# Reading a nanobody interface, substitution by substitution

The target is a DUF4176 domain-containing protein from Bacillota, or possibly one domain of it. The binding site is a helical surface bearing aromatic and charged side chains, flanked by strands and a loop.

Target sequence: MLEIGSIVYLKKGTQKVMVVSRGAIFKQNGKEVLYDYSACLYPTGINPQELFYFNEENIDAILFSGFHDEEEERFQELYKEWHLNEGQKLEKGLIGSTKTTSNLGFE

Starting nanobody: QVQLQESGGGLVQPGGSLRLSCAASGSTSSILRVGWYRQAPGKQRELVAAITSSGRTNYADSVKGRFTISRDNAKNTVYLQMNSLKPEDTAVYYCTAEGFRSNGQYWGQGTQVTVSS

Structure prediction before any mutation:
């Protein structure tokens, strides 16, 4: 699982992206879909209209792995447990289908 | 956002029982873990019990064997059954939730539990 701040190339992309979240859930066509990651452009950072949503199989290369401490280990353990019991019941989101109109509200 | 509402607190005699409830609403599909913390006056908050999305439980040593955490996914509610209550269990009990889609832990308003004769 990629850490926050990890920098990757996507298989269908030519620009570096930086991971900013793990587990993105959206409603698409009346159902909830799950992406493994959201990312922004590196090095320019977050633009709500230009976020990238992708899954593990969409990663071409990992250029940098983000900071990984005991809190990250605990988060990854809890997220993996959630994914096996809840998250895999959600439809997997497809790369390139997420033209979201700024549904990135801070909760 | 996740909103948490506790209920079930009150006054009880030593050796008695109470059942706390924590009803969750909002973005509940992203909740990773729900827990109960307590805070007595002048003390730091301490973990009492927690339950993960798979039902895996964790307890403070001081409550092990007396308290049971459980959940009802259909009602988005977590329960804390408190048996064999002691005066040292007197505190404000807070429900908390950890999620991956928001800025961290959410806390309920707290419910008072008082164990006194």
């Amino acid at each position: 699982m990629l850490e926050i701040g990890s920098i990757v190339y996507l298989k269908k992309g030519t620009q570096k992206v930086m991971v900013v979240s793990r587990g993105a859930i959206f409603k698409q066509n009346g159902k909830e879909v799950l992406y493994d990651y959201s990312a922004c452009l590196y090095p320019t950072g977050i633009n709500p209209q230009e976020l990238f949503y992708f899954n593990e199989e969409n990663i071409d290369a990992i250029l940098f792995s983000g900071f990984h401490d005991e809190e990250e280990e605990r988060f990854q353990e809890l997220y993996k447990e959630w994914h096996l019991n809840e998250g895999q019941k959600l439809e997997k989101g497809l790369i390139g289908s997420t033209k979201t109109t700024s549904n990135l509200g801070f909760e | 956002q996740v909103q948490l509402q506790e209920s079930g607190g009150g006054l009880v005699q030593p050796g008695g029982s109470l059942r706390l409830s924590c009803a969750a609403s909002g973005s509940t599909s992203s909740i990773l873990r729900v827990g109960w913390y307590r805070q007595a006056p002048g003390k730091q908050r301490e973990l009492v019990a927690a339950i993960t999305s798979s039902g895996r439980t964790n307890y403070a040593d001081s409550v092990k064997g007396r308290f049971t955490i459980s959940r009802d996914n259909a009602k988005n509610t977590v329960y804390l059954q408190m048996n064999s209550l002691k005066p040292e269990d007197t505190a404000v009990y807070y429900c908390t939730a950890e999620g991956f889609r928001s800025n961290g832990q959410y806390w309920g308003q707290g419910t008072q539990v008082t164990v006194s004769s």

All structures and binding effects here are computed estimates that experiments would have to confirm. Each mutant is built on and compared with the current lead, the best design so far. Headings name nanobody residues, and numbering runs sequentially along each chain instead of following an antibody scheme.

## 1. Thr52 and Ser102

This mutant has isoleucine in place of Thr52, which hydrogen-bonds and packs with target Glu81 from CDR2, and tyrosine in place of Ser102, a CDR3 residue without steady target contact. Is it predicted to be the better binder?

No, it is predicted to be far worse, with no reliable binding pose. Isoleucine cannot make that hydrogen bond and tyrosine adds bulk, but their effects cannot be separated.

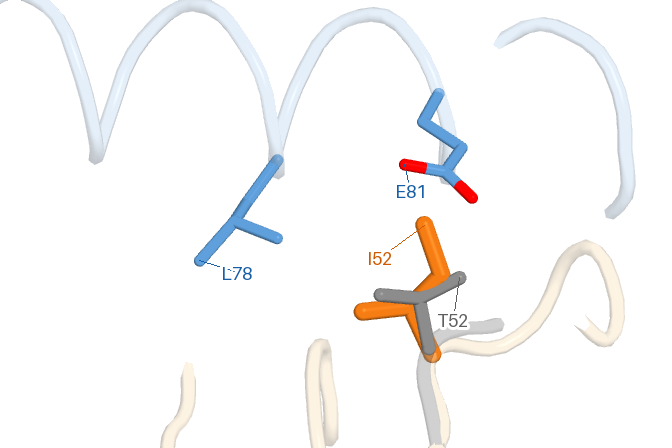
Isoleucine in place of Thr52, overlaid on the earlier pose near Leu78 and Glu81, with the old side chain gray, the new one orange and target residues blue. Here and below, any dashes link polar atoms that lie close in one sampled model; only those that persist from model to model count as bonds in the text.

## 2. Leu32

In CDR1, Leu32 nestles against target Phe75, Leu78, Tyr79 and Trp82. Does tryptophan in its place make a stronger binder than the current lead?

No, predicted binding is far weaker, and the pose becomes uncertain. Tryptophan is hydrophobic too, but its double ring probably does not fit this patch.

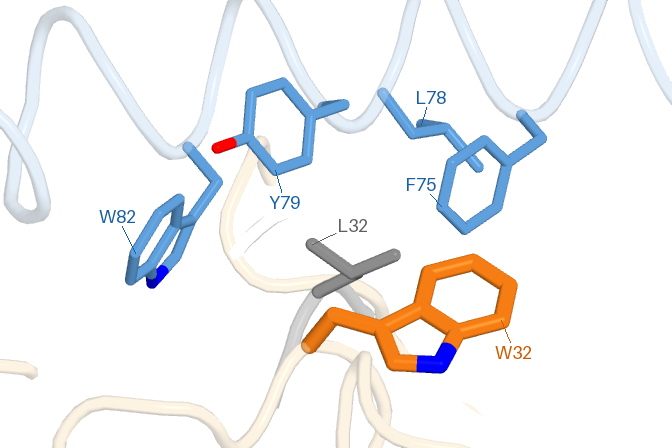
Tryptophan in place of Leu32, with target Phe75, Leu78, Tyr79 and Trp82.

## 3. Ile31

Next comes methionine in place of Ile31, a CDR1 residue that only grazes target Trp82. Would skipping this mutant mean missing a better binder?

No, predicted binding declines sharply, and no convincing pose emerges. So faint a contact hardly explains that; the branched isoleucine may help shape the loop.

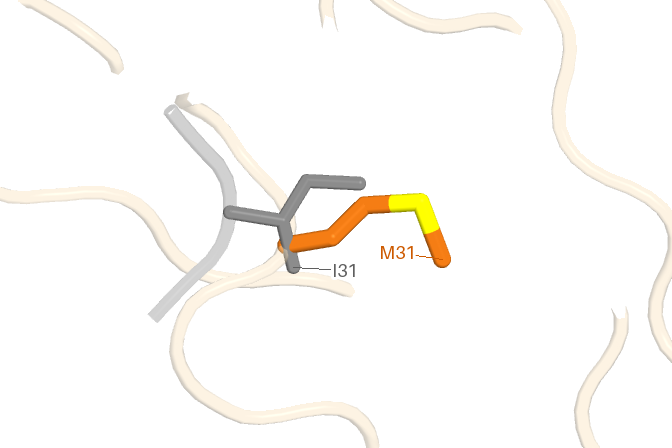
Methionine in place of Ile31, overlaid on the earlier pose, with no target residue close enough to draw.

## 4. Ser102

Here glycine goes in place of Ser102, which has no lasting contact with the target. Is this predicted to bind better?

Yes, it is predicted to be better and becomes the current lead. Glycine makes no steady contact either, so contacts offer no explanation. Its backbone freedom might let CDR3 settle more comfortably.

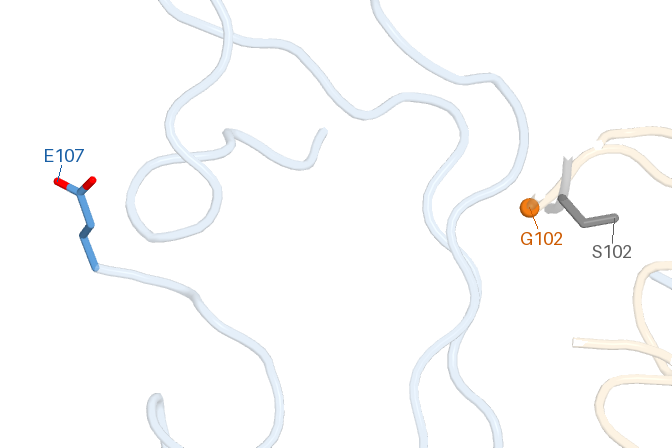
Glycine in place of Ser102, near target Glu107.

## 5. Ser54 and Glu98

Ser54, in CDR2, hydrogen-bonds to target Glu81 and packs against it and Asn85. Glu98, in CDR3, forms a salt bridge with target Arg74. Is binding stronger with asparagine in place of Ser54 and tryptophan in place of Glu98?

No, it is predicted to be much weaker, without a dependable pose. Tryptophan cannot form the salt bridge, though either substitution could contribute.

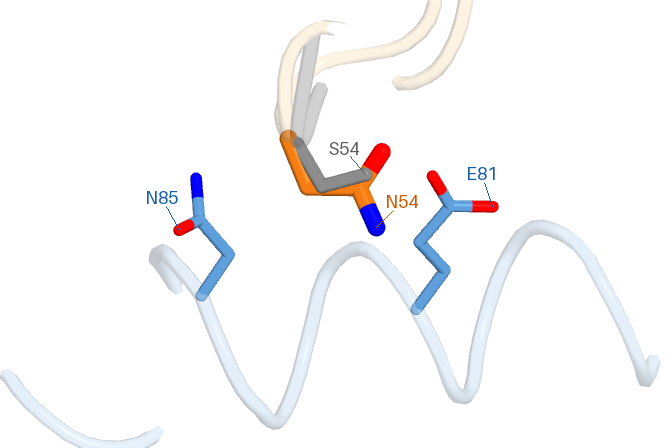
Asparagine in place of Ser54, overlaid on the earlier pose beside target Glu81 and Asn85.

## 6. Arg101

CDR3's Arg101 rests against target Ile25 and hydrogen-bonds to its backbone. If we passed over serine in its place, would we miss a better binder?

Yes, this mutant is predicted to bind better and takes over as the current lead. Serine has no steady target contact, so the contacts do not explain the gain. Perhaps pinning down a long, flexible arginine costs more than its hydrogen bond repays.

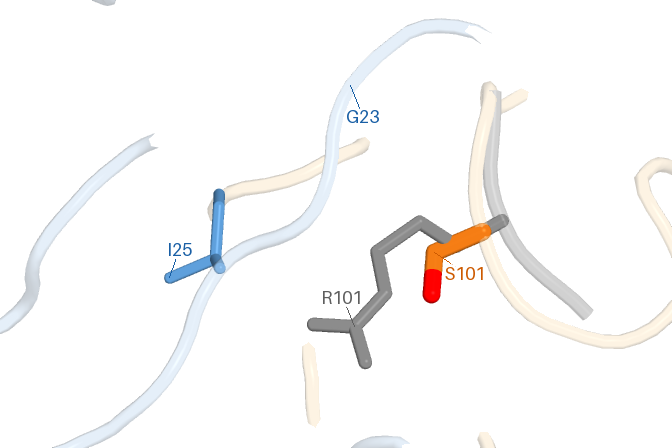
Serine in place of Arg101, near target Gly23 and Ile25.

## 7. Ser29 and Gly99

In CDR1, Ser29 hydrogen-bonds to target Glu32 and, through its backbone, to Trp82. In CDR3, Gly99 just brushes target Phe75. Are leucine in place of Ser29 and threonine in place of Gly99 predicted to improve binding?

Yes, the prediction improves, and both carry forward in the current lead. Leu29 keeps the backbone bond and trades the other for packing against target Ile25 and Glu32, while Thr99 makes no steady contact. The added packing is a plausible cause, but neither substitution is tested alone.

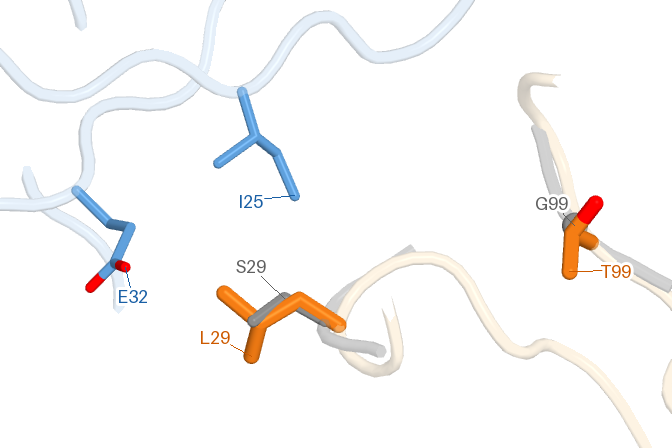
Leucine in place of Ser29 and threonine in place of Gly99, with target Ile25 and Glu32.

## 8. Ser54

Asparagine in place of Ser54 now appears alone, where serine hydrogen-bonds to target Glu81 and leans on it and Asn85. Does it bind more strongly than the current lead?

No, predicted binding is weaker. Asparagine keeps the packing but loses the hydrogen bond, suggesting that serine's short hydroxyl is better placed for the carboxylate.

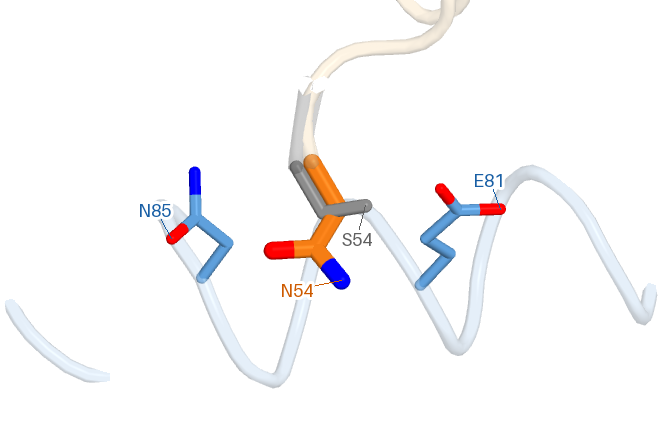
Asparagine in place of Ser54, beside target Glu81 and Asn85.

## 9. Thr28 and Val34

This mutant carries isoleucine in place of Thr28 and threonine in place of Val34, CDR1 positions without steady target contact. Would leaving it out cost us a better binder?

No, it is predicted to bind about the same. Neither new side chain engages the target, and the current lead stays.

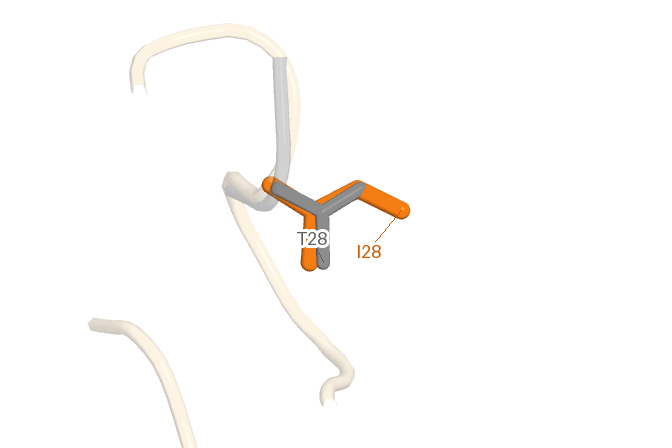
Isoleucine in place of Thr28, with no target residue close enough to draw.

## 10. Ser53 and Ser54

In CDR2, Ser53 packs against target Trp82 and hydrogen-bonds to its backbone, while its own backbone bonds to Asn85. Ser54 hydrogen-bonds to target Glu81 and touches Asn85. Are glycine in place of Ser53 and isoleucine in place of Ser54 predicted to do better?

No, the pair is predicted to be far worse and yields no trustworthy pose. Removing both hydroxyls likely undermines this polar contact, though each substitution's share is unknown.

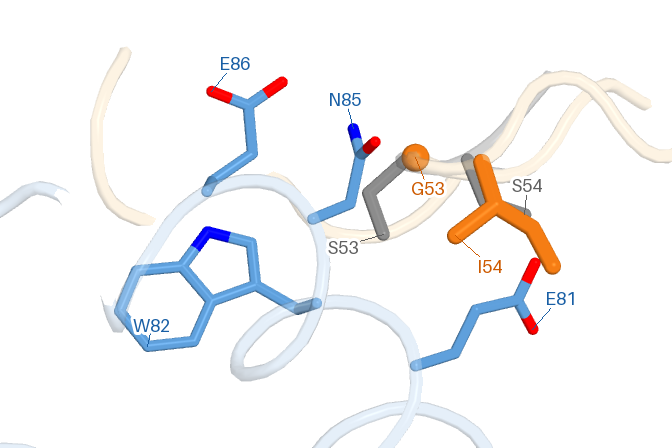
Glycine in place of Ser53 and isoleucine in place of Ser54, overlaid on the earlier pose near target Glu81, Trp82, Asn85 and Glu86.

## 11. Ser30

Ser30, in CDR1, has no persistent target contact. Does threonine in its place strengthen binding?

No, the predictions are equivalent. Threonine also stays clear of the target, so its extra methyl group apparently matters little.

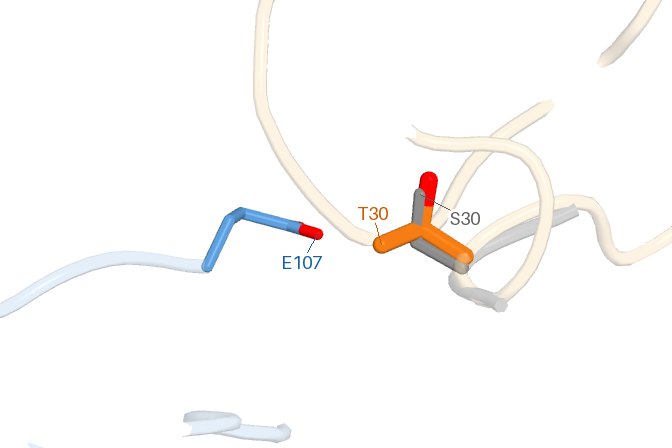
Threonine in place of Ser30, near target Glu107.

## 12. Leu32

Now alanine goes in place of Leu32, which sits against target Phe75, Leu78, Tyr79 and Trp82. Would dropping this mutant mean missing a better binder?

No, predicted binding falls steeply. Alanine only skims Trp82. The nanobody's Phe100 gains contact with target Leu78 but loses Gly23, Ser53 loses its bond to the Trp82 backbone, and Ser54 comes off Asn85. Leucine seems to fill the patch and seat the neighboring loops.

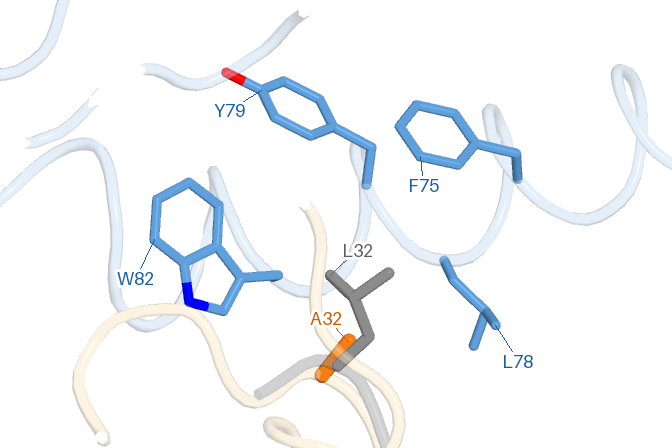
Alanine in place of Leu32, with target Phe75, Leu78, Tyr79 and Trp82.

## 13. Thr28

Isoleucine in place of Thr28, which makes no steady target contact, returns by itself. Is it predicted to be the better binder?

No, it is predicted to be comparable. Isoleucine finds no partner on the target, so the added hydrophobic surface presumably goes unused.

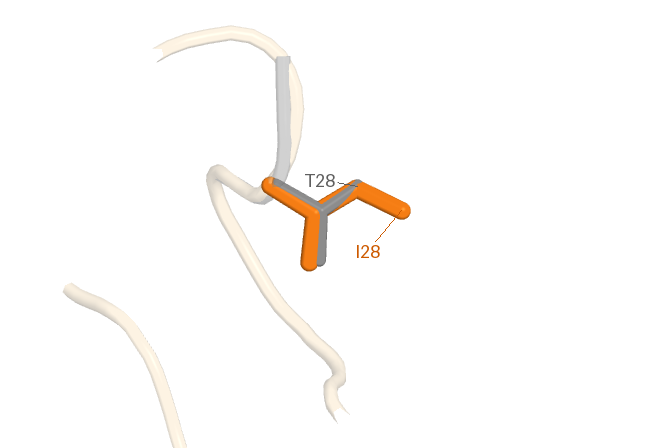
Isoleucine in place of Thr28, with no target residue near enough to show.

## 14. Ile31

Ile31 makes only glancing contact with target Trp82. Does tyrosine in its place bind more strongly than the current lead?

No, it is predicted to be far weaker. Tyrosine packs against target Leu78, Glu81, Trp82 and Glu86 and hydrogen-bonds to Asn85, but in a different pose. Like methionine, it may disturb the loop shape behind the original fit. More contacts at one residue need not mean a better interface.

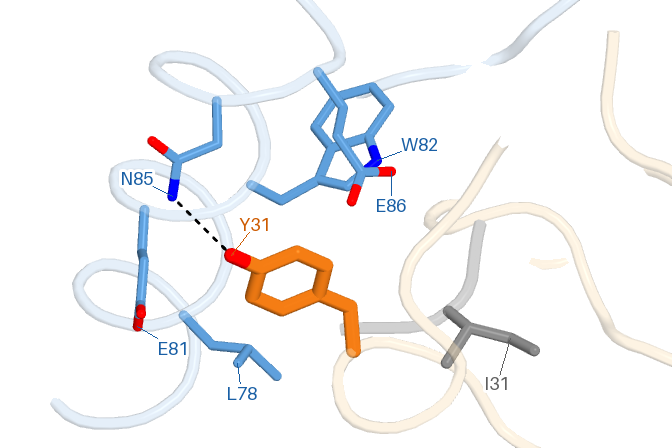
Tyrosine in place of Ile31, with target Leu78, Glu81, Trp82, Asn85 and Glu86.

## 15. Val34

Threonine in place of Val34, another residue without steady target contact, also gets a solo test. Would omitting it lose a better binder?

No, predicted binding is about the same. Threonine resembles valine in shape and likewise stays out of the interface, which probably explains the tolerance.

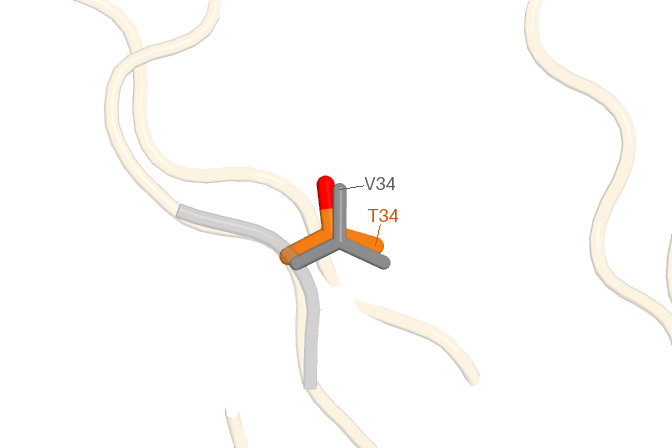
Threonine in place of Val34, with no target residue close enough to draw.

## 16. Thr52

Thr52 hydrogen-bonds and packs with target Glu81. Is valine in its place predicted to bind better?

No, the prediction is comparable. Valine only brushes target Leu78 and Glu81, Ser53 loses its bond to the Trp82 backbone, and Ser54 leaves Asn85. Threonine's hydroxyl thus looks dispensable, and its loss alone is unlikely to explain the first mutant.

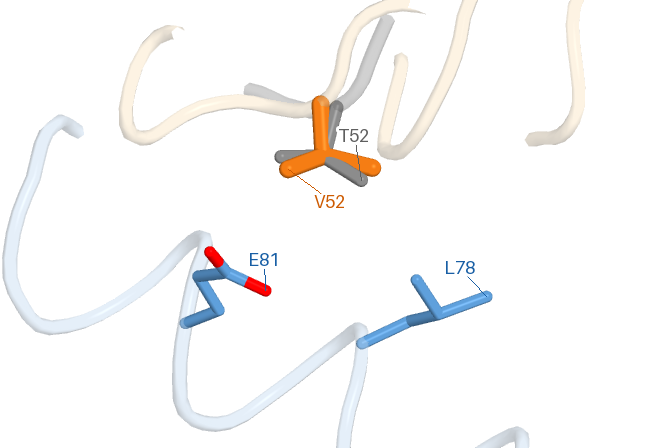
Valine in place of Thr52, beside target Leu78 and Glu81.

## 17. Glu98

Glu98 forms the salt bridge with target Arg74. Does glutamine in its place make a stronger binder?

No, predicted binding is far weaker, with no credible pose. Glutamine is nearly the same size but neutral, which points to the negative charge as the important feature.

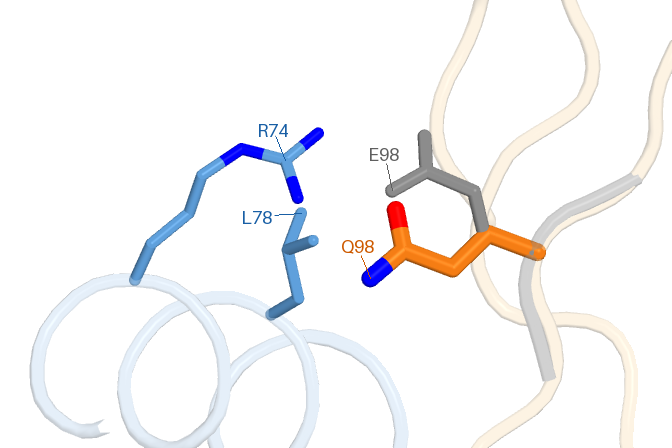
Glutamine in place of Glu98, overlaid on the earlier pose near target Arg74 and Leu78.

## 18. Leu32

This mutant has phenylalanine in place of Leu32, the residue tucked against target Phe75, Leu78, Tyr79 and Trp82. Would setting it aside mean missing a better binder?

No, predicted binding drops sharply and the pose is unresolved. With both rings and alanine faring badly, the patch appears to select for leucine's size and shape.

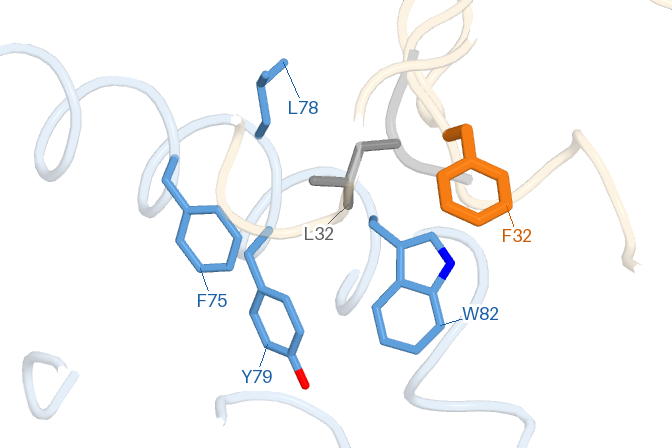
Phenylalanine in place of Leu32, overlaid on the earlier pose with target Phe75, Leu78, Tyr79 and Trp82.

## 19. Arg33

In CDR1, Arg33 packs against target Leu78 and lies near the similarly charged Arg74. Is tryptophan in its place predicted to be better?

No, it is predicted to be comparable. Tryptophan keeps the Leu78 contact and removes the like-charge pairing, so that repulsion may be mild, or its relief offset by another cost.

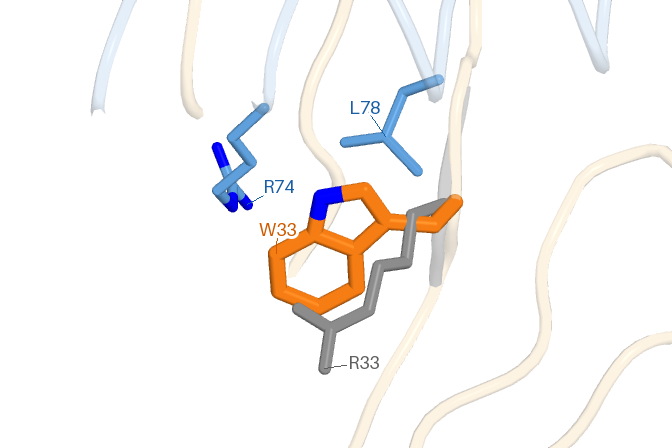
Tryptophan in place of Arg33, beside target Arg74 and Leu78.

## What this target wants

The best design is mutant 7, carrying Leu29, Thr99, Ser101 and Gly102. It has a confidently modelled interface and is predicted to bind far better than the starting nanobody.

Final nanobody: QVQLQESGGGLVQPGGSLRLSCAASGSTLSILRVGWYRQAPGKQRELVAAITSSGRTNYADSVKGRFTISRDNAKNTVYLQMNSLKPEDTAVYYCTAETFSGNGQYWGQGTQVTVSS

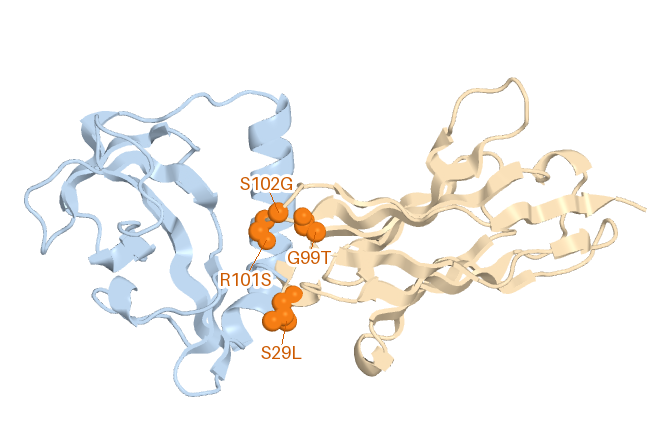
The final complex, with the target pale blue, the nanobody pale orange and side chains that differ from the start as orange spheres.

The predictions favor a closely fitted hydrophobic center, with the nanobody's Leu32 against target Phe75, Leu78, Tyr79 and Trp82. Its Phe100, never varied, shares that aromatic patch and reaches target Gly23 and Ile25. Leu29, favored together with Thr99, extends the packing toward the strands.

Around this center, they favor a negative charge at nanobody position 98 facing target Arg74, and a small hydroxyl at 54 facing Glu81. Ser53, changed only in a pair, bonds to target Trp82 and Asn85. Untested salt bridges join nanobody Arg56 to target Glu81 and framework Arg71 to target Glu86. In CDR3, small residues are preferred at 101 and 102, while nanobody positions 28, 30, 33, 34 and 52 tolerate the single substitutions tried.

The predictions argue against shrinking Leu32 or making it aromatic, neutralizing Glu98, enlarging Ser54, and replacing Ile31, however little of the target it touches.